An arginine on a loop just beyond the end of a helix marks this site on YtrA, an HTH-type transcriptional repressor from Bacillota. Beside it lie a glutamate and a patch of hydrophobic side chains. The binder is a 118-residue nanobody (VHH). All structures and binding effects described here come from computational prediction, and none from experiment.

Target sequence, possibly a single domain of the protein: MQLKDQIKCAIATGRLRPGEQLPTVRQLAVELRINPNTVSRVYSELEREGLLATRQGKGSFVQEKNVVSPALPVLEKLIDDLLVRALELGFSIDQVMDILQKKVKEAEPIGPEKGKRE

Starting nanobody: QVKLEESGGGLVQAGGSLRLSCAASGRTFGLSGMGWFRQTPGKERELVAAISRSGIFTHYADSVKGRFTISRDNAKSTVYLQMNSLKPEDTAVYYCAANDSETRRPYWGPGTQVTVSS

Computed backbone of the complex, before any changes:
């Protein structure tokens, strides 16, 4: 699903940070011109998957990072495998880091510079 | 109190690219989601793409998914539509739209013509 994948990607890339508040269901539905029931279902699915948490009267939030527990070894293994595979393909660690930096920049919020707010 | 003005429309050959801009002026702090719609003669206006206030979340019509990219520059109060791999069926008047964050009332631009020839 388009919205669900966008939220998951934003969390994974850090564009949405642990503890950050998402727009309300109604607010996001209006902004994206989609059915509020679609937004509600996506938020509920992500809560069930442990990525979002609802705080009564306050809305939906990105789950706090102390959920690092069982997933961190999996992530570390994936990174190790990436590095091994990249080296086997003939890429240096510096090349891998450059590619990663470019991908992280592509995932940042719209706007070329972080410090232009205010 | 808010005015939307589109630019960047024109004539382009099939397979080509075009970038639309929509500049918002006036009390733009009160705007929330922004988007692009299009209309051909005799048909209802249809959503093309929408983007959340933060720029993090987007939604695309199935007919343009993968070919069009919506983005926004909040410092310039401007939203963009990058249109790649254009097809004759993309020919339409393209309208910029925005919502008032408090009333949810829509604002529309006057529209810009995009014509895609074979």
């Amino acid at each position: 699903m388009q919205l669900k994948d966008q939220i998951k990607c934003a969390i994974a890339t850090g564009r949405l940070r642990p503890g950050e508040q998402l727009p309300t269901v109604r607010q996001l539905a209006v902004e994206l011109r989609i059915n509020p029931n679609t937004v509600s279902r996506v938020y509920s699915e992500l809560e069930r998957e442990g990525l979002l948490a609802t705080r009564q009267g306050k809305g939906s939030f990105v789950q706090e990072k102390n959920v690092v527990s069982p997933a961190l070894p999996v992530l570390e293994k994936l990174i190790d495998d990436l590095l091994v595979r990249a080296l086997e393909l003939g890429f240096s660690i510096d090349q891998v880091m450059d590619i990663l930096q470019k991908k992280v920049k592509e995932a940042e919020p719209i706007g070329p510079e972080k410090g232009k707010r205010e | 109190q808010v005015k939307l003005e589109e630019s960047g429309g024109g004539l382009v050959q099939a397979g080509g690219s075009l970038r639309l801009s929509c500049a918002a002026s006036g009390r733009t702090f009160g705007l929330s989601g922004m988007g692009w719609f299009r209309q051909t003669p005799g048909k209802e206006r249809e959503l093309v793409a929408a983007i959340s206030r933060s720029g993090i979340f987007t939604h695309y019509a199935d007919s343009v998914k993968g070919r069009f990219t919506i983005s926004r520059d909040n410092a310039k109060s401007t939203v963009y539509l990058q249109m790649n791999s254009l097809k004759p069926e993309d020919t339409a008047v393209y309208y910029c739209a925005a919502n008032d964050s408090e009333t949810r009332r829509p604002y529309w631009g006057p529209g810009t013509q995009v014509t895609v020839s074979s």

Numbering is sequential along each chain and follows no antibody scheme. In the starting model, the nanobody's CDR2 lies over the hydrophobic patch, its framework residues Phe37 and Leu47 rest against target Arg33, and its CDR3 reaches target Val30 and Arg33. Each candidate makes one or more swaps in the best nanobody so far, called the reference, and is compared with it.

## Candidate 1: position 57

The CDR2 swap p.Phe57Arg is predicted to be harmful. Phe57 nestles among target Leu3, Ile7, Leu16, Pro23, Leu28 and Leu32, whereas the arginine variant has no reliable binding pose. A charged group is probably a poor substitute for an aromatic ring in such nonpolar surroundings. The starting nanobody remains the reference.

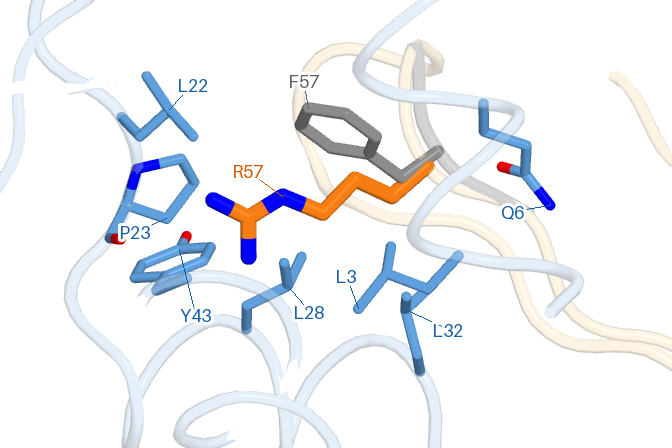
p.Phe57Arg, overlaid on the reference pose near target Leu3, Pro23, Leu28 and Leu32, with the old side chain gray, the new one orange and target residues blue. Dashes in these pictures mark polar contacts in a single prediction; a bond that most other predictions lack is treated as absent in the text.

## Candidate 2: position 32

In CDR1, p.Ser32Phe is expected to enhance affinity greatly. Ser32 lies against target Glu31, but the phenylalanine makes no consistent target contact. Instead the pose shifts: binder Arg53 gains a salt bridge to Glu31 and packs against both it and target Gln27, while binder Phe57 loses touch with target Leu16. The benefit therefore seems indirect, perhaps arising from how the loops settle. This candidate becomes the reference.

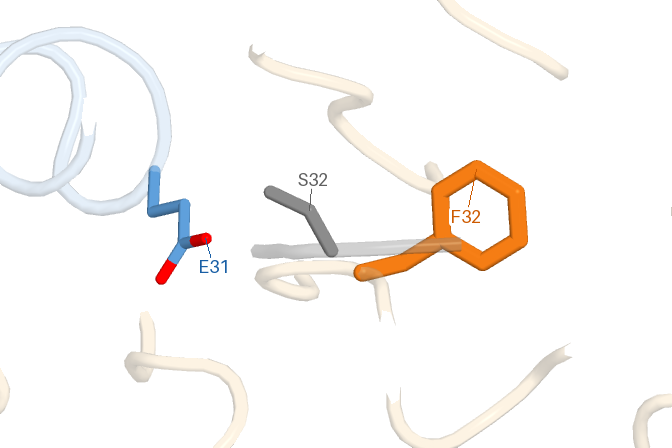
p.Ser32Phe beside target Glu31.

## Candidate 3: positions 58 and 104

With p.Thr58Asn/p.Arg104Glu, the nanobody is predicted to bind better. In CDR2, Asn58 keeps the backbone hydrogen bond to target Gln6 and adds a second bond to that residue. In CDR3, Arg104 sits near the like charge of target Arg26, and glutamate replaces this with a salt bridge. The pose shifts, and binder Asn99 gains a hydrogen bond to the backbone of target Glu31. Either swap could account for the gain, and both carry forward.

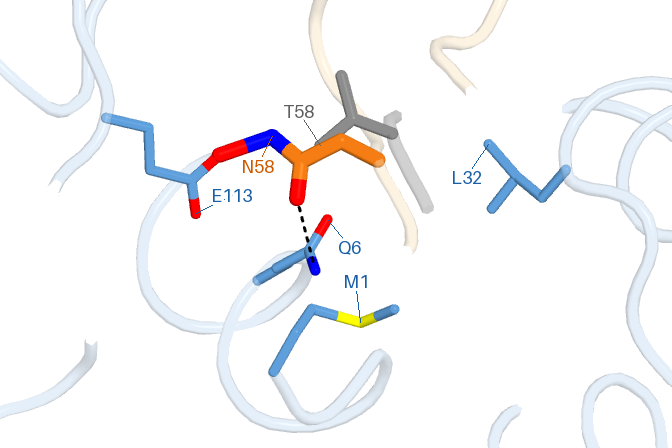
p.Thr58Asn with target Met1, Gln6 and Leu32.

## Candidate 4: position 33

The CDR1 swap p.Gly33Asn is expected to reduce affinity sharply. The glycine only grazes target Glu31, and with asparagine the model finds no dependable pose. There may be too little room for this side chain, or the loop may rely on glycine's backbone flexibility. Gly33 stays.

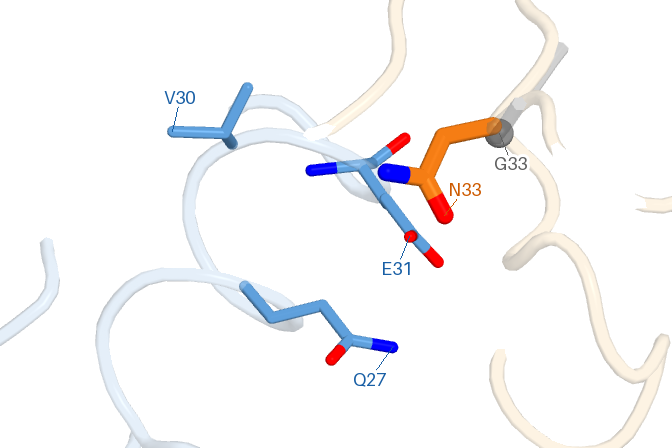
p.Gly33Asn, overlaid on the reference pose near target Gln27, Val30 and Glu31.

## Candidate 5: position 54

A candidate carrying p.Ser54Phe in CDR2 is predicted to bind far worse. Ser54 has only marginal contact with target Arg15, yet the phenylalanine variant cannot be placed with confidence. The contacts do not explain so large a loss. The reference is unchanged.

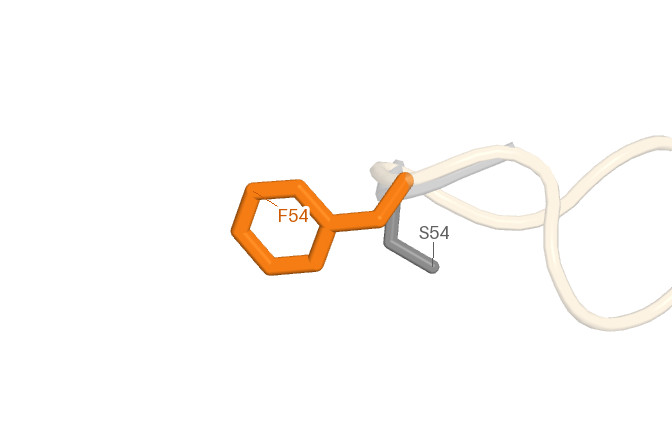
p.Ser54Phe, overlaid on the reference pose, with no target residue near enough to draw.

## Candidate 6: position 106

In CDR3, p.Pro106Glu is predicted to be helpful. The proline has no persistent contact with the target, while the glutamate forms a salt bridge with target Arg33. Binder Asn99 also moves its hydrogen bond from the backbone of target Glu31 to that of Val30. The gain plausibly comes from giving Arg33 an opposite charge at a previously unused position. This candidate is the new reference.

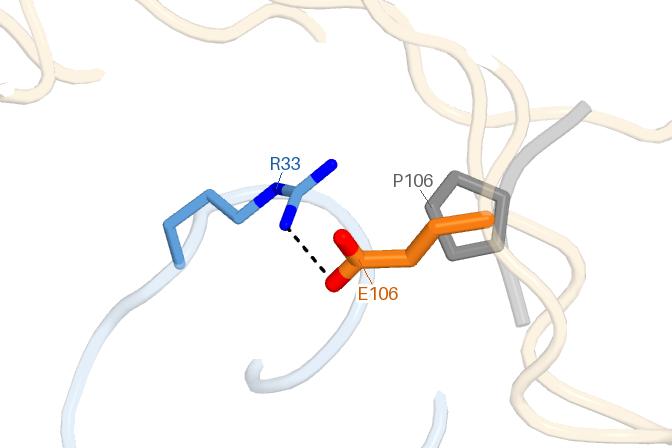
p.Pro106Glu with target Arg33.

## Candidate 7: position 50

The CDR2 swap p.Ala50Arg is expected to reduce affinity. Ala50 rests on target Leu32. Arginine keeps that contact, reaches target Arg33 and hydrogen-bonds to the backbone of target Glu31, while binder Glu104 picks up contact with target Val30. The added contacts do not account for the loss, which may reflect the cost of fitting a long, positive side chain between a leucine and another arginine. Ala50 is retained.

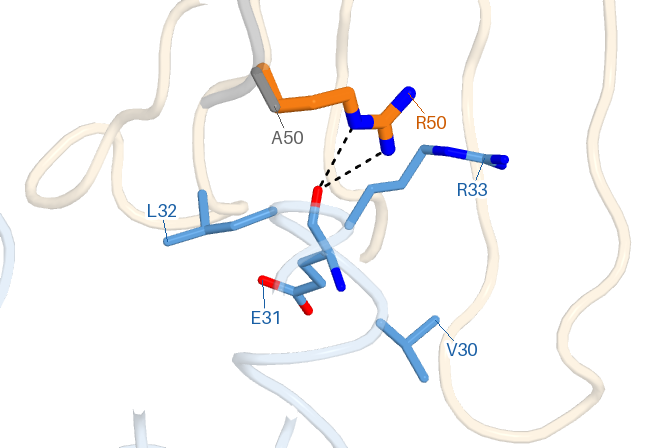
p.Ala50Arg with target Val30, Glu31, Leu32 and Arg33.

## Candidate 8: position 52

Introducing p.Ser52Glu into CDR2 is predicted to be very harmful. The serine sits at the edge of contact with target Leu28, Glu31 and Leu32, and the glutamate variant yields no trustworthy pose. A larger, acidic side chain would probably be crowded here, with two leucines and a like charge for neighbors. The swap is dropped.

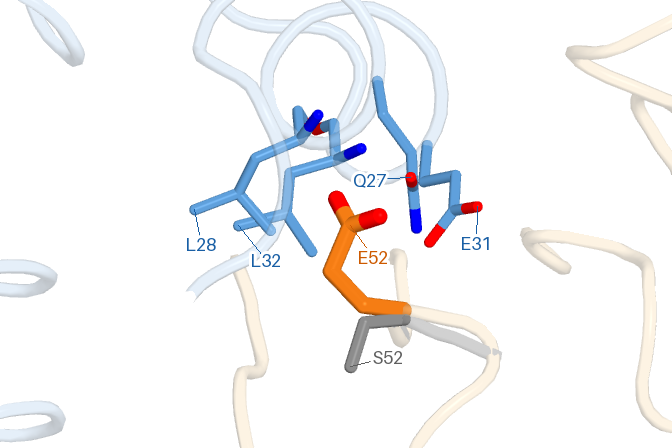
p.Ser52Glu, overlaid on the reference pose near target Gln27, Leu28, Glu31 and Leu32.

## Candidate 9: positions 57 and 99

The pair p.Phe57Leu/p.Asn99Asp is predicted to bind worse. Leu57 still touches target Leu3, Ile7 and Leu28 and adds Gln6, but gives up the phenylalanine's contacts with Leu16, Pro23 and Leu32. In CDR3, Asp99 forms a salt bridge with target Arg33 in place of the asparagine's packing and its hydrogen bond to the Val30 backbone. Poorer filling of the hydrophobic patch is a plausible cause, although the two effects cannot be separated. Neither swap is kept.

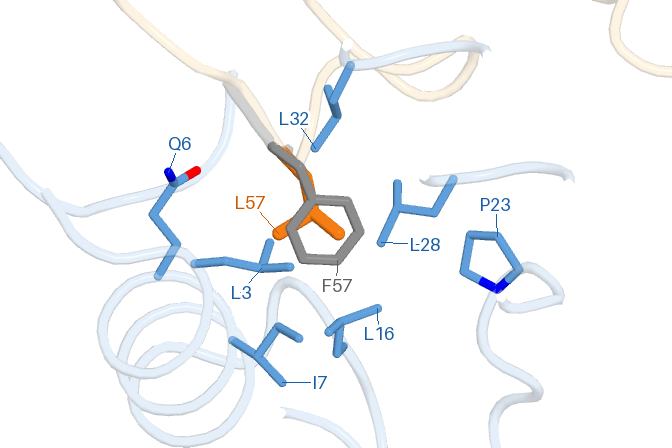
p.Phe57Leu among target Leu3, Ile7, Leu16, Pro23, Leu28 and Leu32.

## Candidate 10: positions 52 and 99

Combining p.Ser52Glu/p.Asn99Asp is expected to reduce affinity severely. The light contacts of Ser52 and the hold of Asn99 on target Val30 and Arg33 give way to a complex that cannot be modelled reliably. Glu52 alone has the same effect, so this shows only that Asp99 does not rescue it. The reference stands.

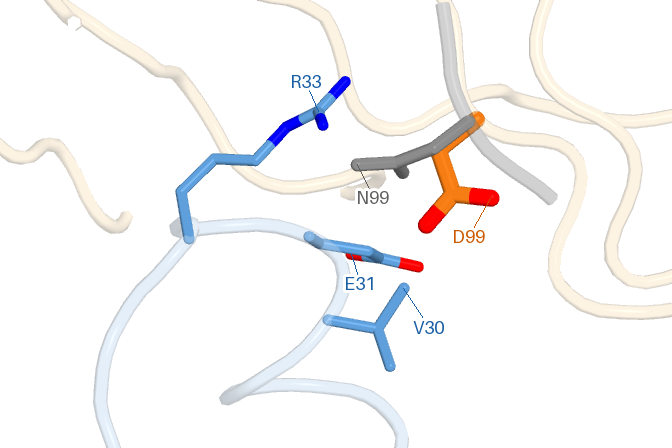
p.Asn99Asp, overlaid on the reference pose near target Val30, Glu31 and Arg33.

## Candidate 11: position 52

With p.Ser52Trp, the nanobody is predicted to bind much worse. Tryptophan might seem suited to target Leu28 and Leu32, which the serine only brushes, but no convincing pose emerges. Since an acidic and an aromatic replacement fare alike, limited space is the simplest inference. Ser52 stays.

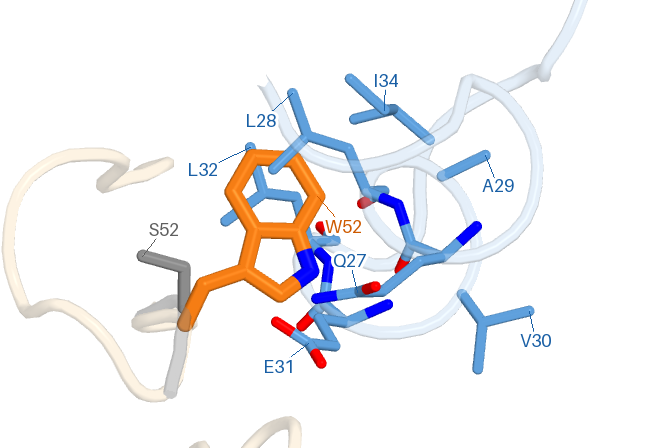
p.Ser52Trp, overlaid on the reference pose near target Leu28, Glu31, Leu32 and Ile34.

## Candidate 12: positions 33 and 53

The double swap p.Gly33Ser/p.Arg53Lys is predicted to be harmful. Ser33 presses more closely on target Glu31 than glycine does. In CDR2, Lys53 keeps the backbone hydrogen bond and packing with Glu31, but loses the arginine's salt bridge and its contact with target Gln27. Binder Asn99 and Ser101 also lose their hold on target Val30. Positive charge alone apparently does not secure the salt bridge, though either swap could underlie the decline. Both are discarded.

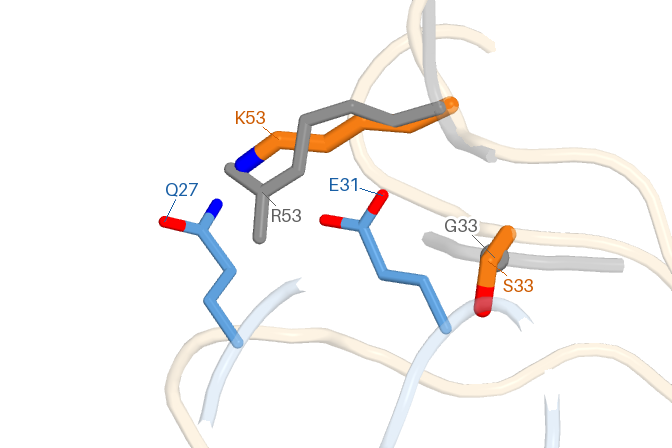
p.Gly33Ser/p.Arg53Lys with target Gln27 and Glu31.

## Candidate 13: positions 53 and 59

In CDR2, p.Arg53Ser/p.His59Ile is expected to reduce affinity substantially. Ser53 hydrogen-bonds to target Glu31 but lacks the arginine's salt bridge and packing. Ile59 extends the histidine's contact with target Ile34 to Gln2 and Leu32. Elsewhere, binder Lys65 meets target Gln2 and binder Asn99 bonds to target Arg33, but binder Leu47 parts from Arg33 and binder Phe57 from Leu32. The new contacts seem not to offset the losses, and each swap's share is unknown. The reference is retained.

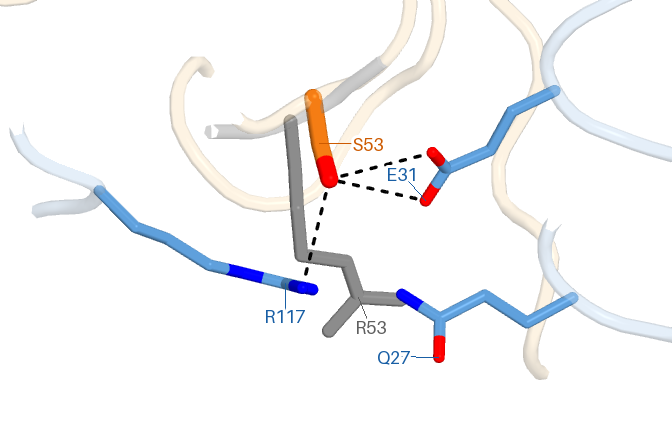
p.Arg53Ser with target Gln27 and Glu31.

## Candidate 14: position 99

The swap p.Asn99Lys is predicted to be harmless, with no clear benefit. Like asparagine, lysine lies against target Val30 and Arg33, but it loses the hydrogen bond to the Val30 backbone and brings a positive charge close to Arg33. The position appears tolerant, perhaps because packing matters more here than that bond. Asn99 remains in the reference.

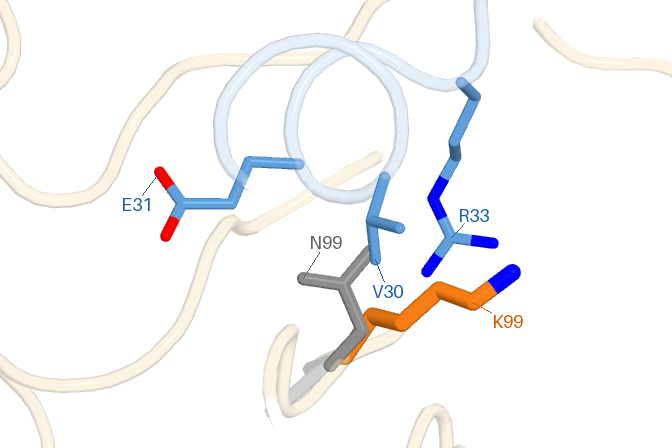
p.Asn99Lys with target Val30, Glu31 and Arg33.

## Candidate 15: position 53

A nanobody with p.Arg53Gly is predicted to bind worse. The backbone hydrogen bond to target Glu31 survives, but the salt bridge and the packing against target Gln27 and Glu31 disappear. This single swap supports a contribution from the arginine side chain, in keeping with the lysine and serine variants, which also lack the salt bridge. Arg53 is kept.

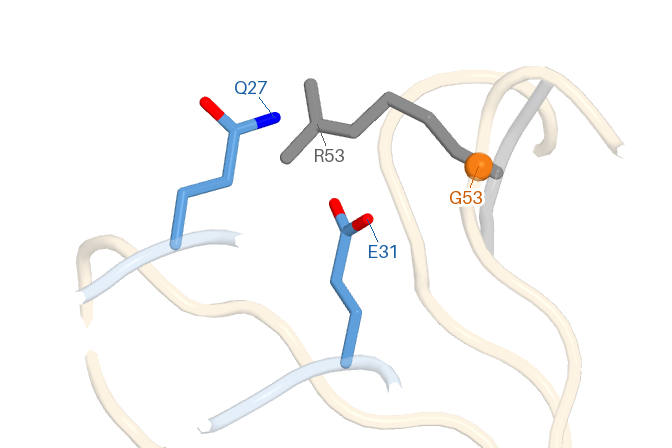
p.Arg53Gly with target Gln27 and Glu31.

## Candidate 16: positions 33 and 106

Together, p.Gly33Tyr/p.Glu106Trp are predicted to be strongly harmful. Tyrosine replaces a glycine that skims target Glu31, tryptophan removes the acidic partner of target Arg33, and no credible pose results. Earlier candidates make both crowding at position 33 and the lost salt bridge plausible causes. Neither swap carries forward.

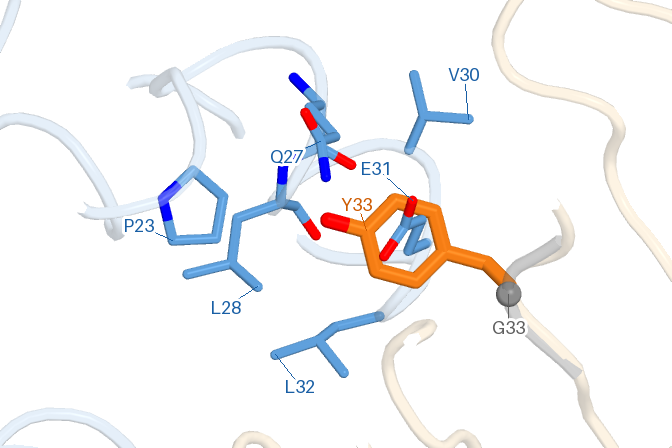
p.Gly33Tyr, overlaid on the reference pose near target Gln27, Leu28, Val30 and Glu31.

## Candidate 17: position 31

In CDR1, p.Leu31Gly is expected to leave affinity about the same. The binder's leucine makes only glancing contact with target Glu31, and glycine makes no steady contact, so this side chain probably contributes little. The reference keeps Leu31.

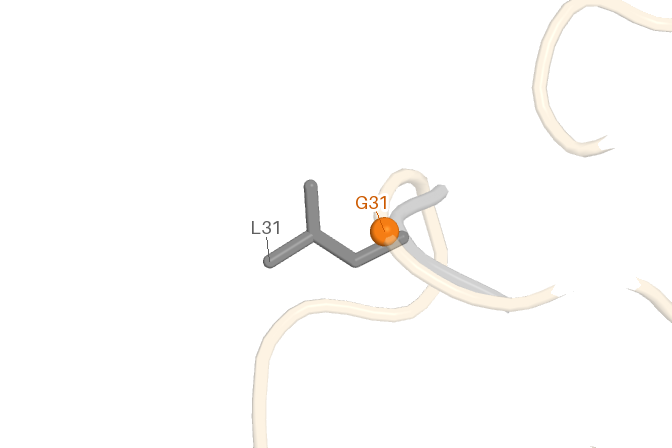
p.Leu31Gly, with no target residue near enough to draw.

## The resulting nanobody

The best design overall is candidate 6, which differs from the start by p.Ser32Phe/p.Thr58Asn/p.Pro106Glu/p.Arg104Glu. It is predicted to bind far better than the starting nanobody, and its interface is modelled with confidence.

Final sequence: QVKLEESGGGLVQAGGSLRLSCAASGRTFGLFGMGWFRQTPGKERELVAAISRSGIFNHYADSVKGRFTISRDNAKSTVYLQMNSLKPEDTAVYYCAANDSETEREYWGPGTQVTVSS

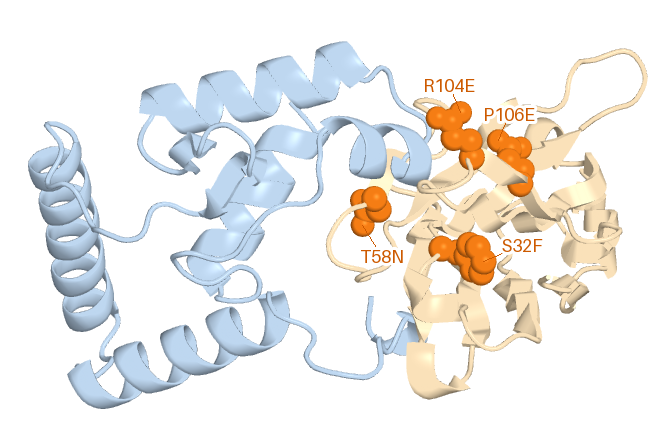
The whole final complex, with the target pale blue, the nanobody pale orange and side chains that differ from the start as orange spheres.

## What the predictions favor

The predictions favor a large hydrophobic side chain at binder position 57, where phenylalanine spans target Leu3, Ile7, Leu16, Pro23, Leu28 and Leu32. They also favor complementary charges: binder Arg53 for target Glu31, and binder Glu106 for target Arg33, which also rests against the framework's Phe37 and Leu47.

Around this core, binder Asn58 and Tyr60 hydrogen-bond to target Gln6 and Gln2, while binder Asn99 and Ser101 cover target Val30. Phe32 is favored despite making no steady contact. Asn58 and Glu104 are supported only as a pair, and the salt bridge from Glu104 to target Arg26 is not among the final model's contacts.

Binder positions 33, 50, 52 and 54 are best left small, since every enlargement tried there, alone or in combination, is predicted to bind worse. The predictions also argue against arginine at position 57 and against replacing Arg53, whereas glycine at 31 and lysine at 99 appear tolerated.